Designing a minibinder against the UPF0102 protein NIES2135_38120

The target was NIES2135_38120, a UPF0102 protein from Cyanobacteriota. The site lay along one of its helices and spread onto neighbouring loops, strands and the C-terminus, mixing hydrophobic side chains with polar and charged ones.

Target sequence: MLKENCFKIVPVDQQNSTSEIGTSGENFVADWLQTQGATILARNWTCRSGELDLVAQTQDQVVAFVEVKTRSRGNWDNHGALAITAAKQRKIITAAQLFLLKHPHLAHLACRFDVALVRKRGNPRTSPHLTKNQFVLQDYICDAFF

Starting binder, 77 residues: PPPTIRVRLPDTTLAELDALDDDYDPDEPVDGEFTYTKDGRTVTQRIYVPIGVYRSGQYDRLLRIYARWAAYKLARQ

In silico complex, binder last:
């Protein structure tokens, strides 16, 4: 089954990331999701059984649990989304379930598990000529597992 | 036709849960299986049931969550 980018790309005349906080791939993806009309519900949400990188509510009212994978070098191995181990997937699913149980106002919404593949192009401390936005969204895989 | 919903826990898990005393972590998950059938279409998926939900028998919110997940999956088939 082919996985497609499930966000409708909205022309956004925003030129800047709002992040001043050191450029993590997760913050970059959160900013990108907001330009796509999503609302960020949580970042780095943790429970004993697992953790969620990002939780977003899409414009079409789906709760997306987004795992962010960032690499500085190398290719994604043709199957970047498939690099998430079954054990990691179980932890993400468990954390998502607990998140929804603790946020009952979201329980009526459909949900899915997405993967964002981010490439970091450089570090300003080691490459001082680089501009701030050192991340590229290489792919966004909707409904990547579950 | 109305949807059919089933949650099932393995017998070994049920025996372990029935043996627990009151000193348990209610957020600790156990493995389960959720089956959702609507209009002749079926989704079966691995789920995780917090021990506190199992002990209280208050599955309503958990079932609502998984029913929404199953409906989303069926819409994309």
């Amino acid at each position: 089954m082919l996985k497609e980018n499930c966000f409708k790309i909205v022309p956004v005349d925003q030129q800047n990331s709002t992040s001043e906080i050191g450029t993590s791939g997760e913050n970059f993806v959160a900013d990108w999701l907001q330009t796509q009309g999503a609302t960020i519900l949580a970042r780095n949400w943790t429970c004993r059984s697992g953790e969620l990188d990002l939780v977003a509510q899409t414009q079409d009212q789906v709760v997306a649990f987004v795992e962010v994978k960032t690499r500085s070098r190398g290719n994604w191995d043709n199957h970047g989304a498939l690099a998430i181990t079954a054990a990691k997937q179980r932890k993400i699913i468990t954390a998502a379930q607990l998140f929804l149980l603790k946020h009952p106002h979201l329980a009526h919404l459909a949900c899915r598990f997405d993967v964002a593949l981010v490439r970091k192009r450089g570090n300003p401390r080691t490459s001082p000529h680089l501009t701030k936005n050192q991340f590229v969204l290489q792919d966004y895989i909707c409904d990547a597992f579950f | 036709p109305p949807p059919t919903i089933r949650v099932r826990l393995p017998d070994t898990t049920l025996a372990e849960l029935d043996a627990l005393d009151d000193d348990y972590d209610p957020d600790e998950p156990v493995d389960g299986e959720f089956t959702y059938t609507k209009d002749g279409r079926t989704v079966t998926q691995r789920i995780y049931v917090p021990i506190g939900v199992y002990r209280s028998g208050q599955y309503d919110r958990l079932l609502r969550i998984y029913a929404r997940w199953a409906a989303y999956k069926l819409a994309r088939q």

The binder met this surface mainly with its third helix and third strand, along with an acidic loop. Nothing here was measured at the bench; all structures and outcomes were computed. Each step mutated the running best, at first the starting design, and was compared with it.

1. Three binder mutations came together: glutamine 45 to leucine in the third strand, arginine 55 to lysine in the second helix, and arginine 68 to valine in the third helix. Gln45 had rested on target Phe146, and Arg55 had no lasting contact. Arg68 had touched target His108 and Leu109 and hydrogen-bonded to the His108 backbone. Computed binding went up, and this became the running best. Leu45 stayed on Phe146, Val68 kept only its contact with His108, and binder Arg46 no longer sat near the like-charged target Arg90. A greasier partner for Phe146 or reduced repulsion may have helped, but no mutation could be credited individually.

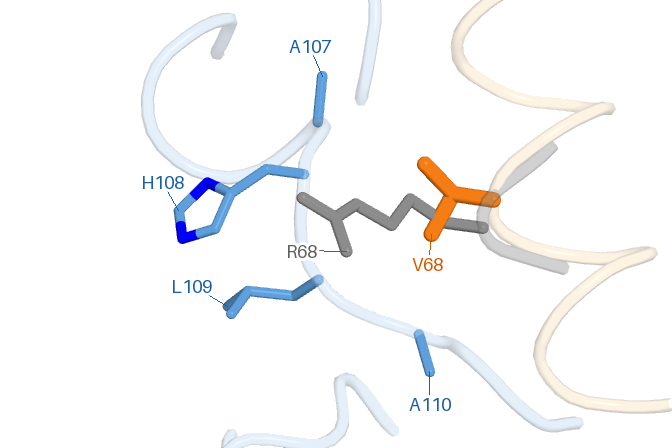
Arginine 68 to valine, with the old side chain in gray, the new one in orange, and target Ala107, His108, Leu109 and Ala110 in blue. Here and below, any dashes link polar atoms that lie close in one sampled model; the text counts only contacts that most of the models share.

2. The next mutation was isoleucine 65 to threonine, in the third helix, where Ile65 had lain against target Leu100 and Leu101. Computed binding went down sharply. The binder could not be placed reliably, so there were no new contacts to read. Threonine is smaller and carries a hydroxyl, which probably made it a poor partner for the leucines.

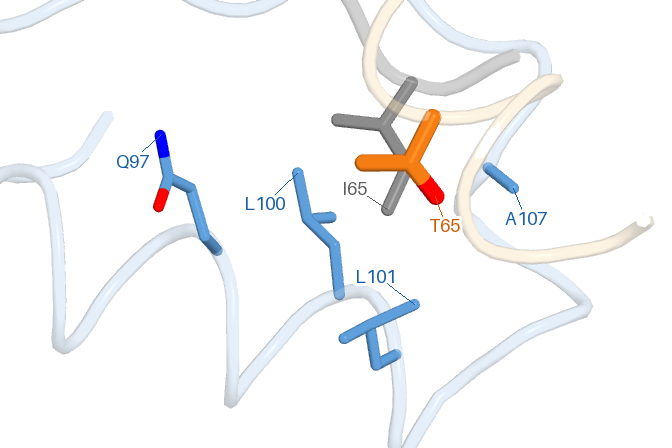
Isoleucine 65 to threonine, with target Gln97, Leu100, Leu101 and Ala107.

3. In the acidic loop, the step took aspartate 27 to glutamate. In the running best, Asp27 had only grazed target Ser49. Predicted binding fell a long way. Glu27 hydrogen-bonded to the backbone of target Arg48, touched Leu98 and formed a salt bridge with Lys102, but the binder sat in a different pose. The longer side chain may have gained its contacts at the expense of the overall fit.

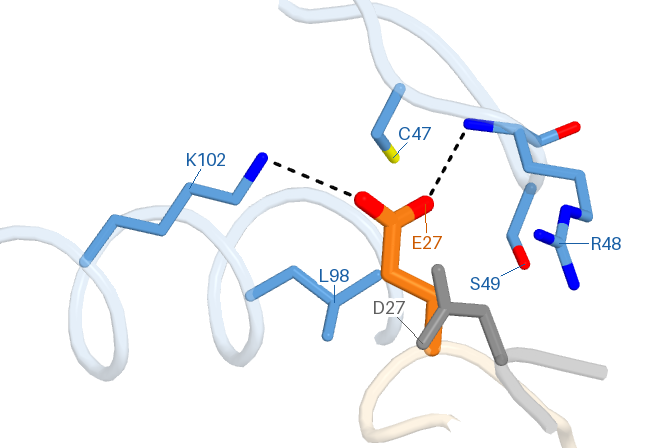
Aspartate 27 to glutamate, with target Arg48, Ser49, Leu98 and Lys102.

4. Leucine 45 to isoleucine was paired with lysine 73 to glutamine in the third helix. Both old residues had touched target Phe146, and Lys73 had also hydrogen-bonded to its backbone and formed a salt bridge with target Asp143. Computed binding dropped steeply, and no trustworthy pose emerged. Neutral glutamine cannot make that salt bridge, a plausible cause, although the altered branching at position 45 could also have mattered.

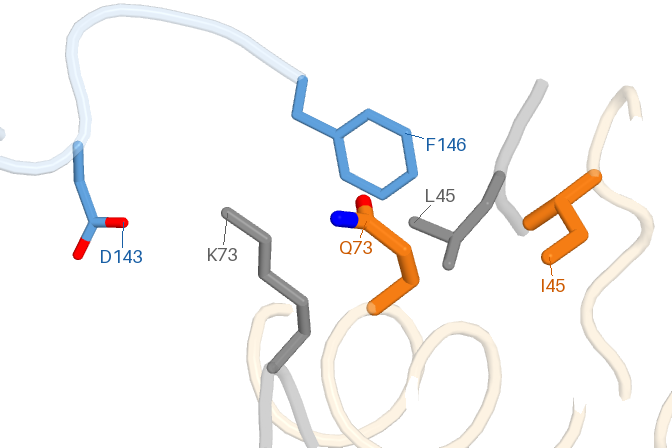
Lysine 73 to glutamine and leucine 45 to isoleucine, with target Asp143 and Phe146.

5. This step combined tyrosine 48 to histidine in the third strand with tryptophan 69 to tyrosine in the third helix. Tyr48 had leaned on target Arg90 and Ile93, with a backbone hydrogen bond to Gln97. Trp69 had nestled among target Ile93, Gln97, Leu100, Cys111, Phe113 and Phe146. Modelled binding went far down, leaving the binder's position uncertain. Both replacement rings were smaller and probably covered less hydrophobic surface, though their effects could not be separated.

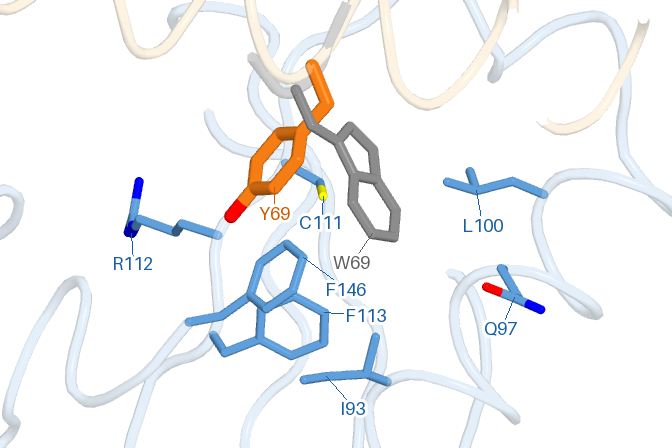
Tryptophan 69 to tyrosine, overlaid on the earlier design's pose, with target Leu100, Cys111, Phe113 and Phe146.

6. Arginine 46 to phenylalanine, in the third strand, came with lysine 73 to leucine. Arg46 had hydrogen-bonded to target Gln89, while Lys73 had engaged target Asp143 and Phe146. The result was a large fall in computed binding, with no dependable model of the complex. As in step 4, the positive charge facing Asp143 was gone, which made it a suspect without isolating it.

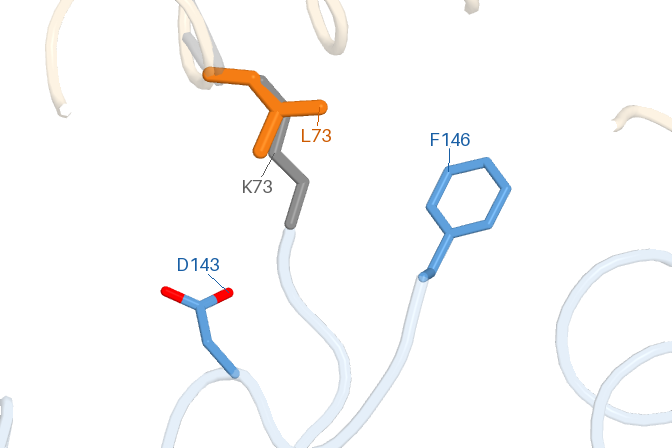
Lysine 73 to leucine, overlaid on the earlier design's pose, with target Asp143 and Phe146.

7. A single mutation, arginine 46 to tyrosine, replaced the hydrogen-bonding partner of target Gln89. Computed binding rose, and Tyr46 joined the running best. The tyrosine only brushed target Phe146. Elsewhere, binder Asp27 gained a salt bridge with target Arg48 and binder Val53 reached target Leu101, while binder Trp69 lost touch with target Ile93. The benefit may therefore have come indirectly, through how the binder settled. Since an aromatic ring was acceptable here, the loss of Lys73 looked the likelier problem in step 6.

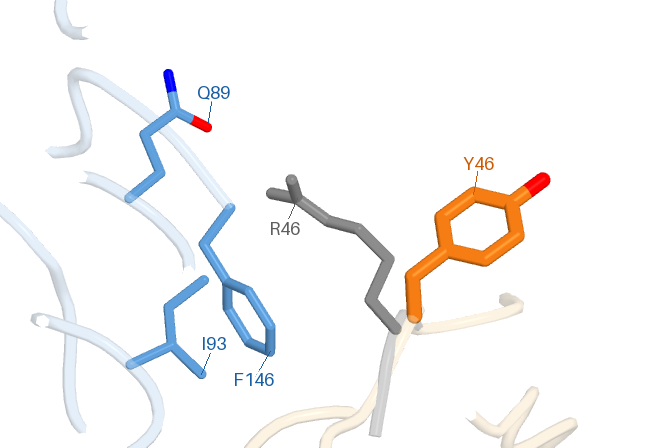
Arginine 46 to tyrosine, with target Gln89, Ile93 and Phe146.

8. The third helix received glutamine 58 to phenylalanine, tyrosine 66 to asparagine and tyrosine 72 to phenylalanine. Gln58 had skimmed target Leu101, Tyr66 had lain against target Gln97 and hydrogen-bonded to it, and Tyr72 had touched target Ala110. Predicted binding went down heavily, and the pose was unresolved. Asparagine was perhaps too short to reach Gln97 as Tyr66 had, but either new phenylalanine could have contributed.

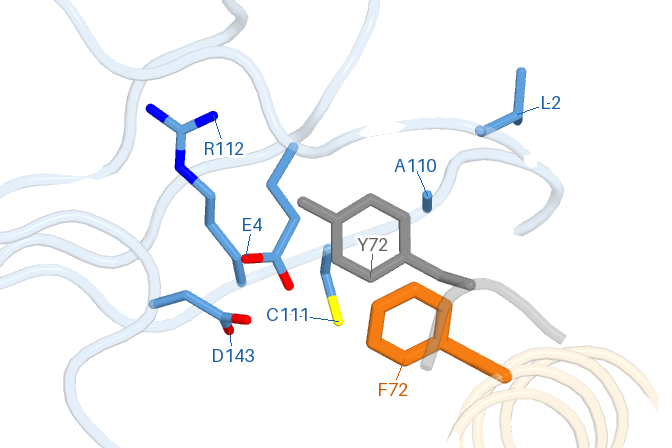
Tyrosine 72 to phenylalanine, with target Ala110, Cys111, Arg112 and Asp143.

9. Aspartate 25 to leucine and aspartate 27 to asparagine were combined with tyrosine 72 to glutamine. Both loop aspartates had formed salt bridges with target Arg48, and Tyr72 had rested on target Ala110. Computed binding fell sharply, and the binder found no reliable placement. Removing the charges beside Arg48 was one possible cause. Losing Tyr72, a change shared with step 8, was another.

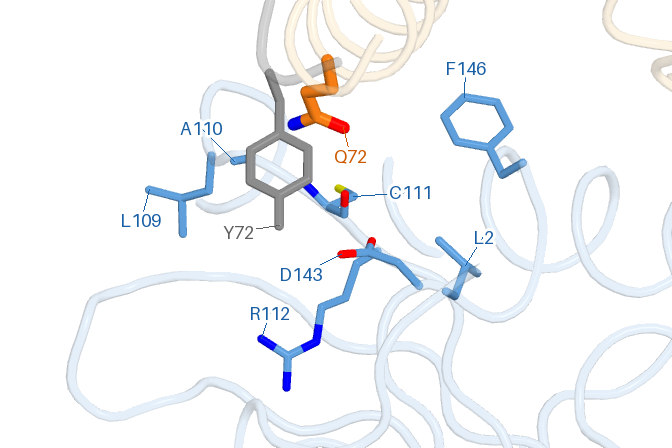
Tyrosine 72 to glutamine, with target Leu109, Ala110, Arg112 and Asp143.

10. Next came aspartate 60 to proline, tryptophan 69 to methionine and lysine 73 to arginine, all in the third helix. Asp60 had no persistent partner, Trp69 had sat among target Gln97, Leu100, Cys111, Phe113 and Phe146, and Lys73 had held target Asp143 and Phe146. Computed binding went down by a wide margin. Met69 no longer reached Gln97 or Leu100, and Arg73 kept Phe146 but lost the salt bridge despite its charge. Either loss could have hurt, and proline may also have disturbed the helix.

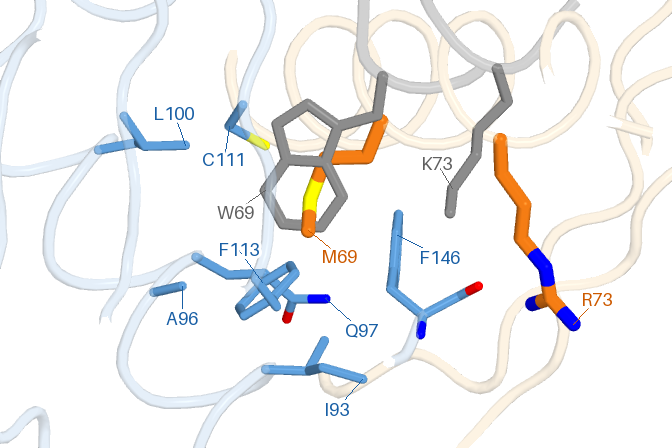
Tryptophan 69 to methionine and lysine 73 to arginine, with target Gln97, Leu100, Cys111, Phe113 and Phe146.

11. Valine 68 to isoleucine enlarged a side chain that had touched target His108. Computed binding was essentially unchanged, so the running best kept valine. Ile68 additionally reached target Ala110, binder Pro29 met target Arg90, and binder Tyr72 met target Val62. The extra contacts brought no clear gain, suggesting that either branched side chain suited this position.

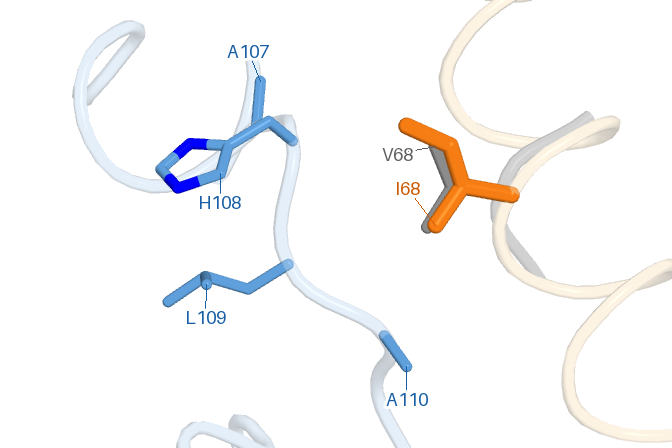
Valine 68 to isoleucine, with target Ala107, His108, Leu109 and Ala110.

12. Leucine 45 to tyrosine put an aromatic ring where leucine had met target Phe146. A steep drop in predicted binding followed. Tyr45 still touched Phe146, so the contacts did not explain the result. The position may have had too little room for a bulky, rigid ring.

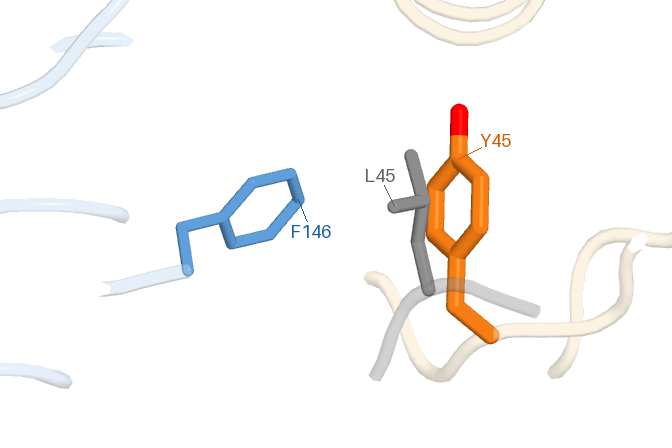
Leucine 45 to tyrosine, with target Phe146.

13. Leucine 45 to arginine was joined by leucine 62 to tyrosine and tyrosine 72 to tryptophan in the third helix. The old residues had touched target Phe146, Gln97 and Ala110, respectively. Computed binding went down greatly, and the model was too uncertain to show new contacts. All three side chains grew, so crowding was a reasonable guess, as was the charge placed beside Phe146.

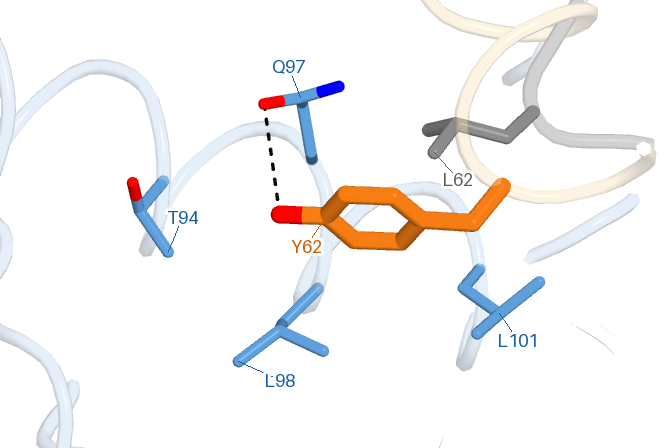
Leucine 62 to tyrosine, with target Thr94, Gln97, Leu98 and Leu101.

14. Leucine 62 to isoleucine accompanied tryptophan 69 to methionine. Leu62 had leaned on target Gln97, and Trp69 had spanned target Gln97, Leu100, Cys111, Phe113 and Phe146. Modelled binding fell far, with no convincing pose. Every variant lacking Trp69 had now fared badly, suggesting that its broad ring was hard to replace, although each also carried other mutations.

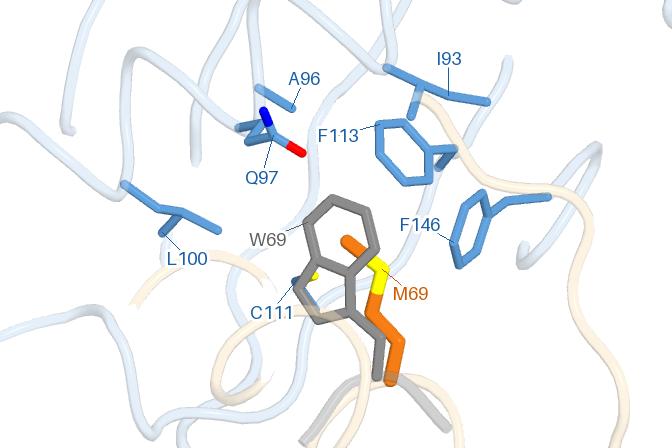
Tryptophan 69 to methionine, with target Gln97, Leu100, Cys111, Phe113 and Phe146.

15. The third strand received threonine 42 to serine and proline 50 to threonine. Thr42 had no regular contact, and Pro50 had only skirted target Thr94, Gln97 and Leu98. Computed binding went up, and both mutations entered the running best. Ser42 likewise had no lasting partner, and Thr50 just grazed target Ser49, Thr94 and Leu98. Binder Pro29 gained target Arg90, binder Tyr72 gained target Val62, and binder Trp69 exchanged target Phe113 for Ala110. The mutated residues' own contacts explained little, but replacing a rigid proline with strand-favoring threonine may have let the binder seat better.

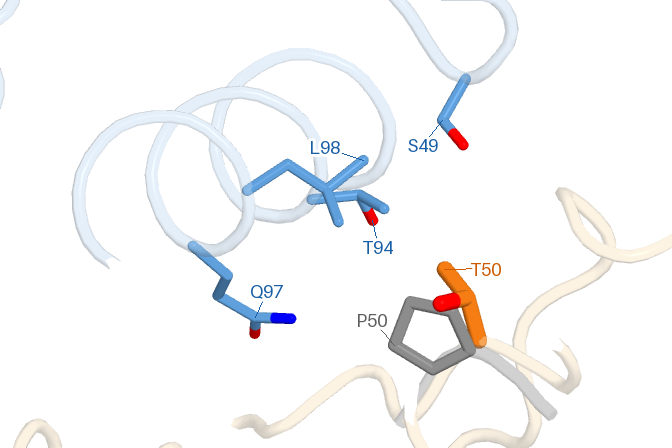
Proline 50 to threonine, with target Ser49, Thr94, Gln97 and Leu98.

16. Aspartate 27 to glutamate was tried with leucine 62 to tryptophan. Asp27 had touched target Arg48 and made a backbone hydrogen bond to Ser49, while Leu62 had met target Gln97. Predicted binding went down sharply. Glu27 made a salt bridge with Arg48, hydrogen-bonded to Arg48 and Ser49, and reached target Leu98. Trp62 stayed on Gln97. The pose shifted, however, and binder Ile65, Val68 and Trp69 lost target Ala107, Leu109 and Ala110, respectively. As in step 3, richer loop contacts seemed not to make up for a displaced binder, though the tryptophan's bulk may have added to the trouble.

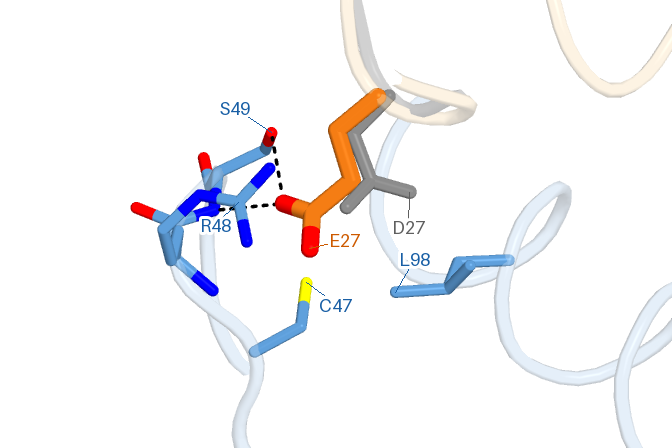
Aspartate 27 to glutamate, with the old binder overlaid on the new pose, beside target Arg48, Ser49 and Leu98.

17. Arginine 61 to lysine changed a third-helix residue that had lain against target Leu101 and hydrogen-bonded to its backbone. Computed binding dropped a long way. Lys61 scarcely reached Leu101, and the hydrogen bond vanished. Binder Tyr66 and Trp69 lost their packing against target Gln97, and binder Asp27 its bond to target Ser49, although Trp69 regained target Phe113. With the charge unchanged, arginine's reach and hydrogen-bonding geometry were probably what mattered.

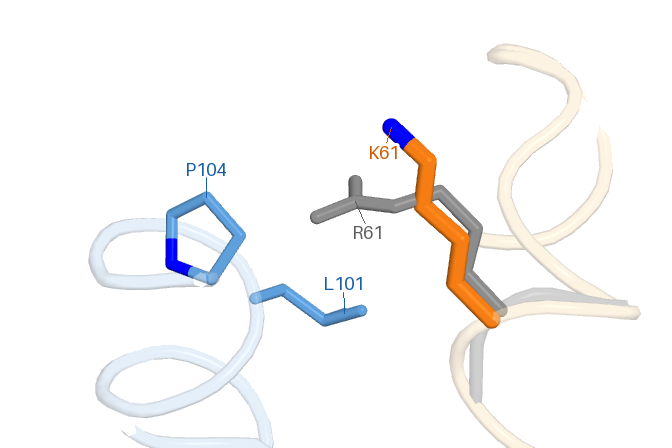
Arginine 61 to lysine, with target Leu101 and Pro104.

18. Isoleucine 51 to lysine, in the second helix, came with arginine 64 to lysine and isoleucine 65 to leucine in the third. Only Ile65 had touched the target consistently, at Leu100, Leu101 and Ala107. Computed binding went down, and the running best stood. Leu65 kept the same partners and neither lysine found a lasting one, so the contacts gave no explanation. Leucine may have fitted less snugly, or the lysines may have affected the binder's own fold.

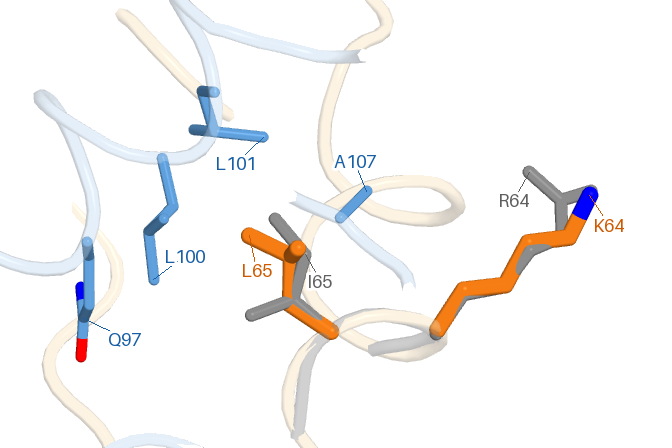
Isoleucine 65 to leucine and arginine 64 to lysine, with target Gln97, Leu100, Leu101 and Ala107.

The overall best was the design from step 15, with a confidently predicted interface and computed binding far above that of the start. It carried Leu45, Lys55 and Val68 from step 1, Tyr46 from step 7, and Ser42 and Thr50 from step 15.

Final sequence: PPPTIRVRLPDTTLAELDALDDDYDPDEPVDGEFTYTKDGRSVTLYIYVTIGVYKSGQYDRLLRIYAVWAAYKLARQ

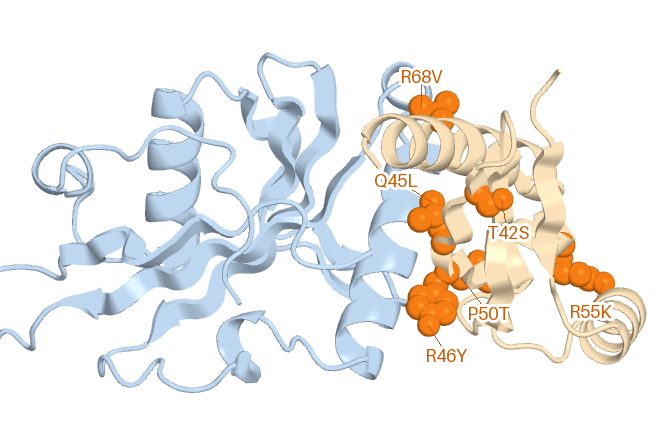
The whole final complex, with the target in pale blue, the binder in pale orange, and side chains that differ from the start as orange spheres.

Against this target, the predictions favored a helix with a closely fitted hydrophobic face. That meant isoleucine at binder position 65 against target Leu100, Leu101 and Ala107, and tryptophan at 69 reaching from target Gln97 and Leu100 to Cys111 and Phe146. Around these, they favored specific polar links: arginine at 61 to the backbone of target Leu101, tyrosine at 66 to target Gln97, and lysine at 73 to target Asp143. Single mutations supported Ile65 and Arg61, whereas the case for the others rested on combined changes.

The favored helix also kept Leu62 on target Gln97 and Tyr72 on target Val62 and Ala110, and it accepted valine or isoleucine at 68. On the strand, the preferred design had leucine at 45 against target Phe146, tyrosine at 48 over target Arg90 and Ile93, and tyrosine and threonine at the lightly contacting positions 46 and 50. Binder Pro29 and Asp31 also met target Arg90, and a short aspartate at 27 sat beside target Arg48.

The clearest things to avoid were glutamate at binder position 27, tyrosine at 45, lysine at 61 and threonine at 65, each of which alone lowered computed binding greatly. Variants with a smaller residue at 69, a bulky ring at 62 or a replacement for Lys73 were also disfavored. Neither conserving a charge nor adding contacts guaranteed a good prediction, and what seemed to count was keeping the binder's helix well seated on the site.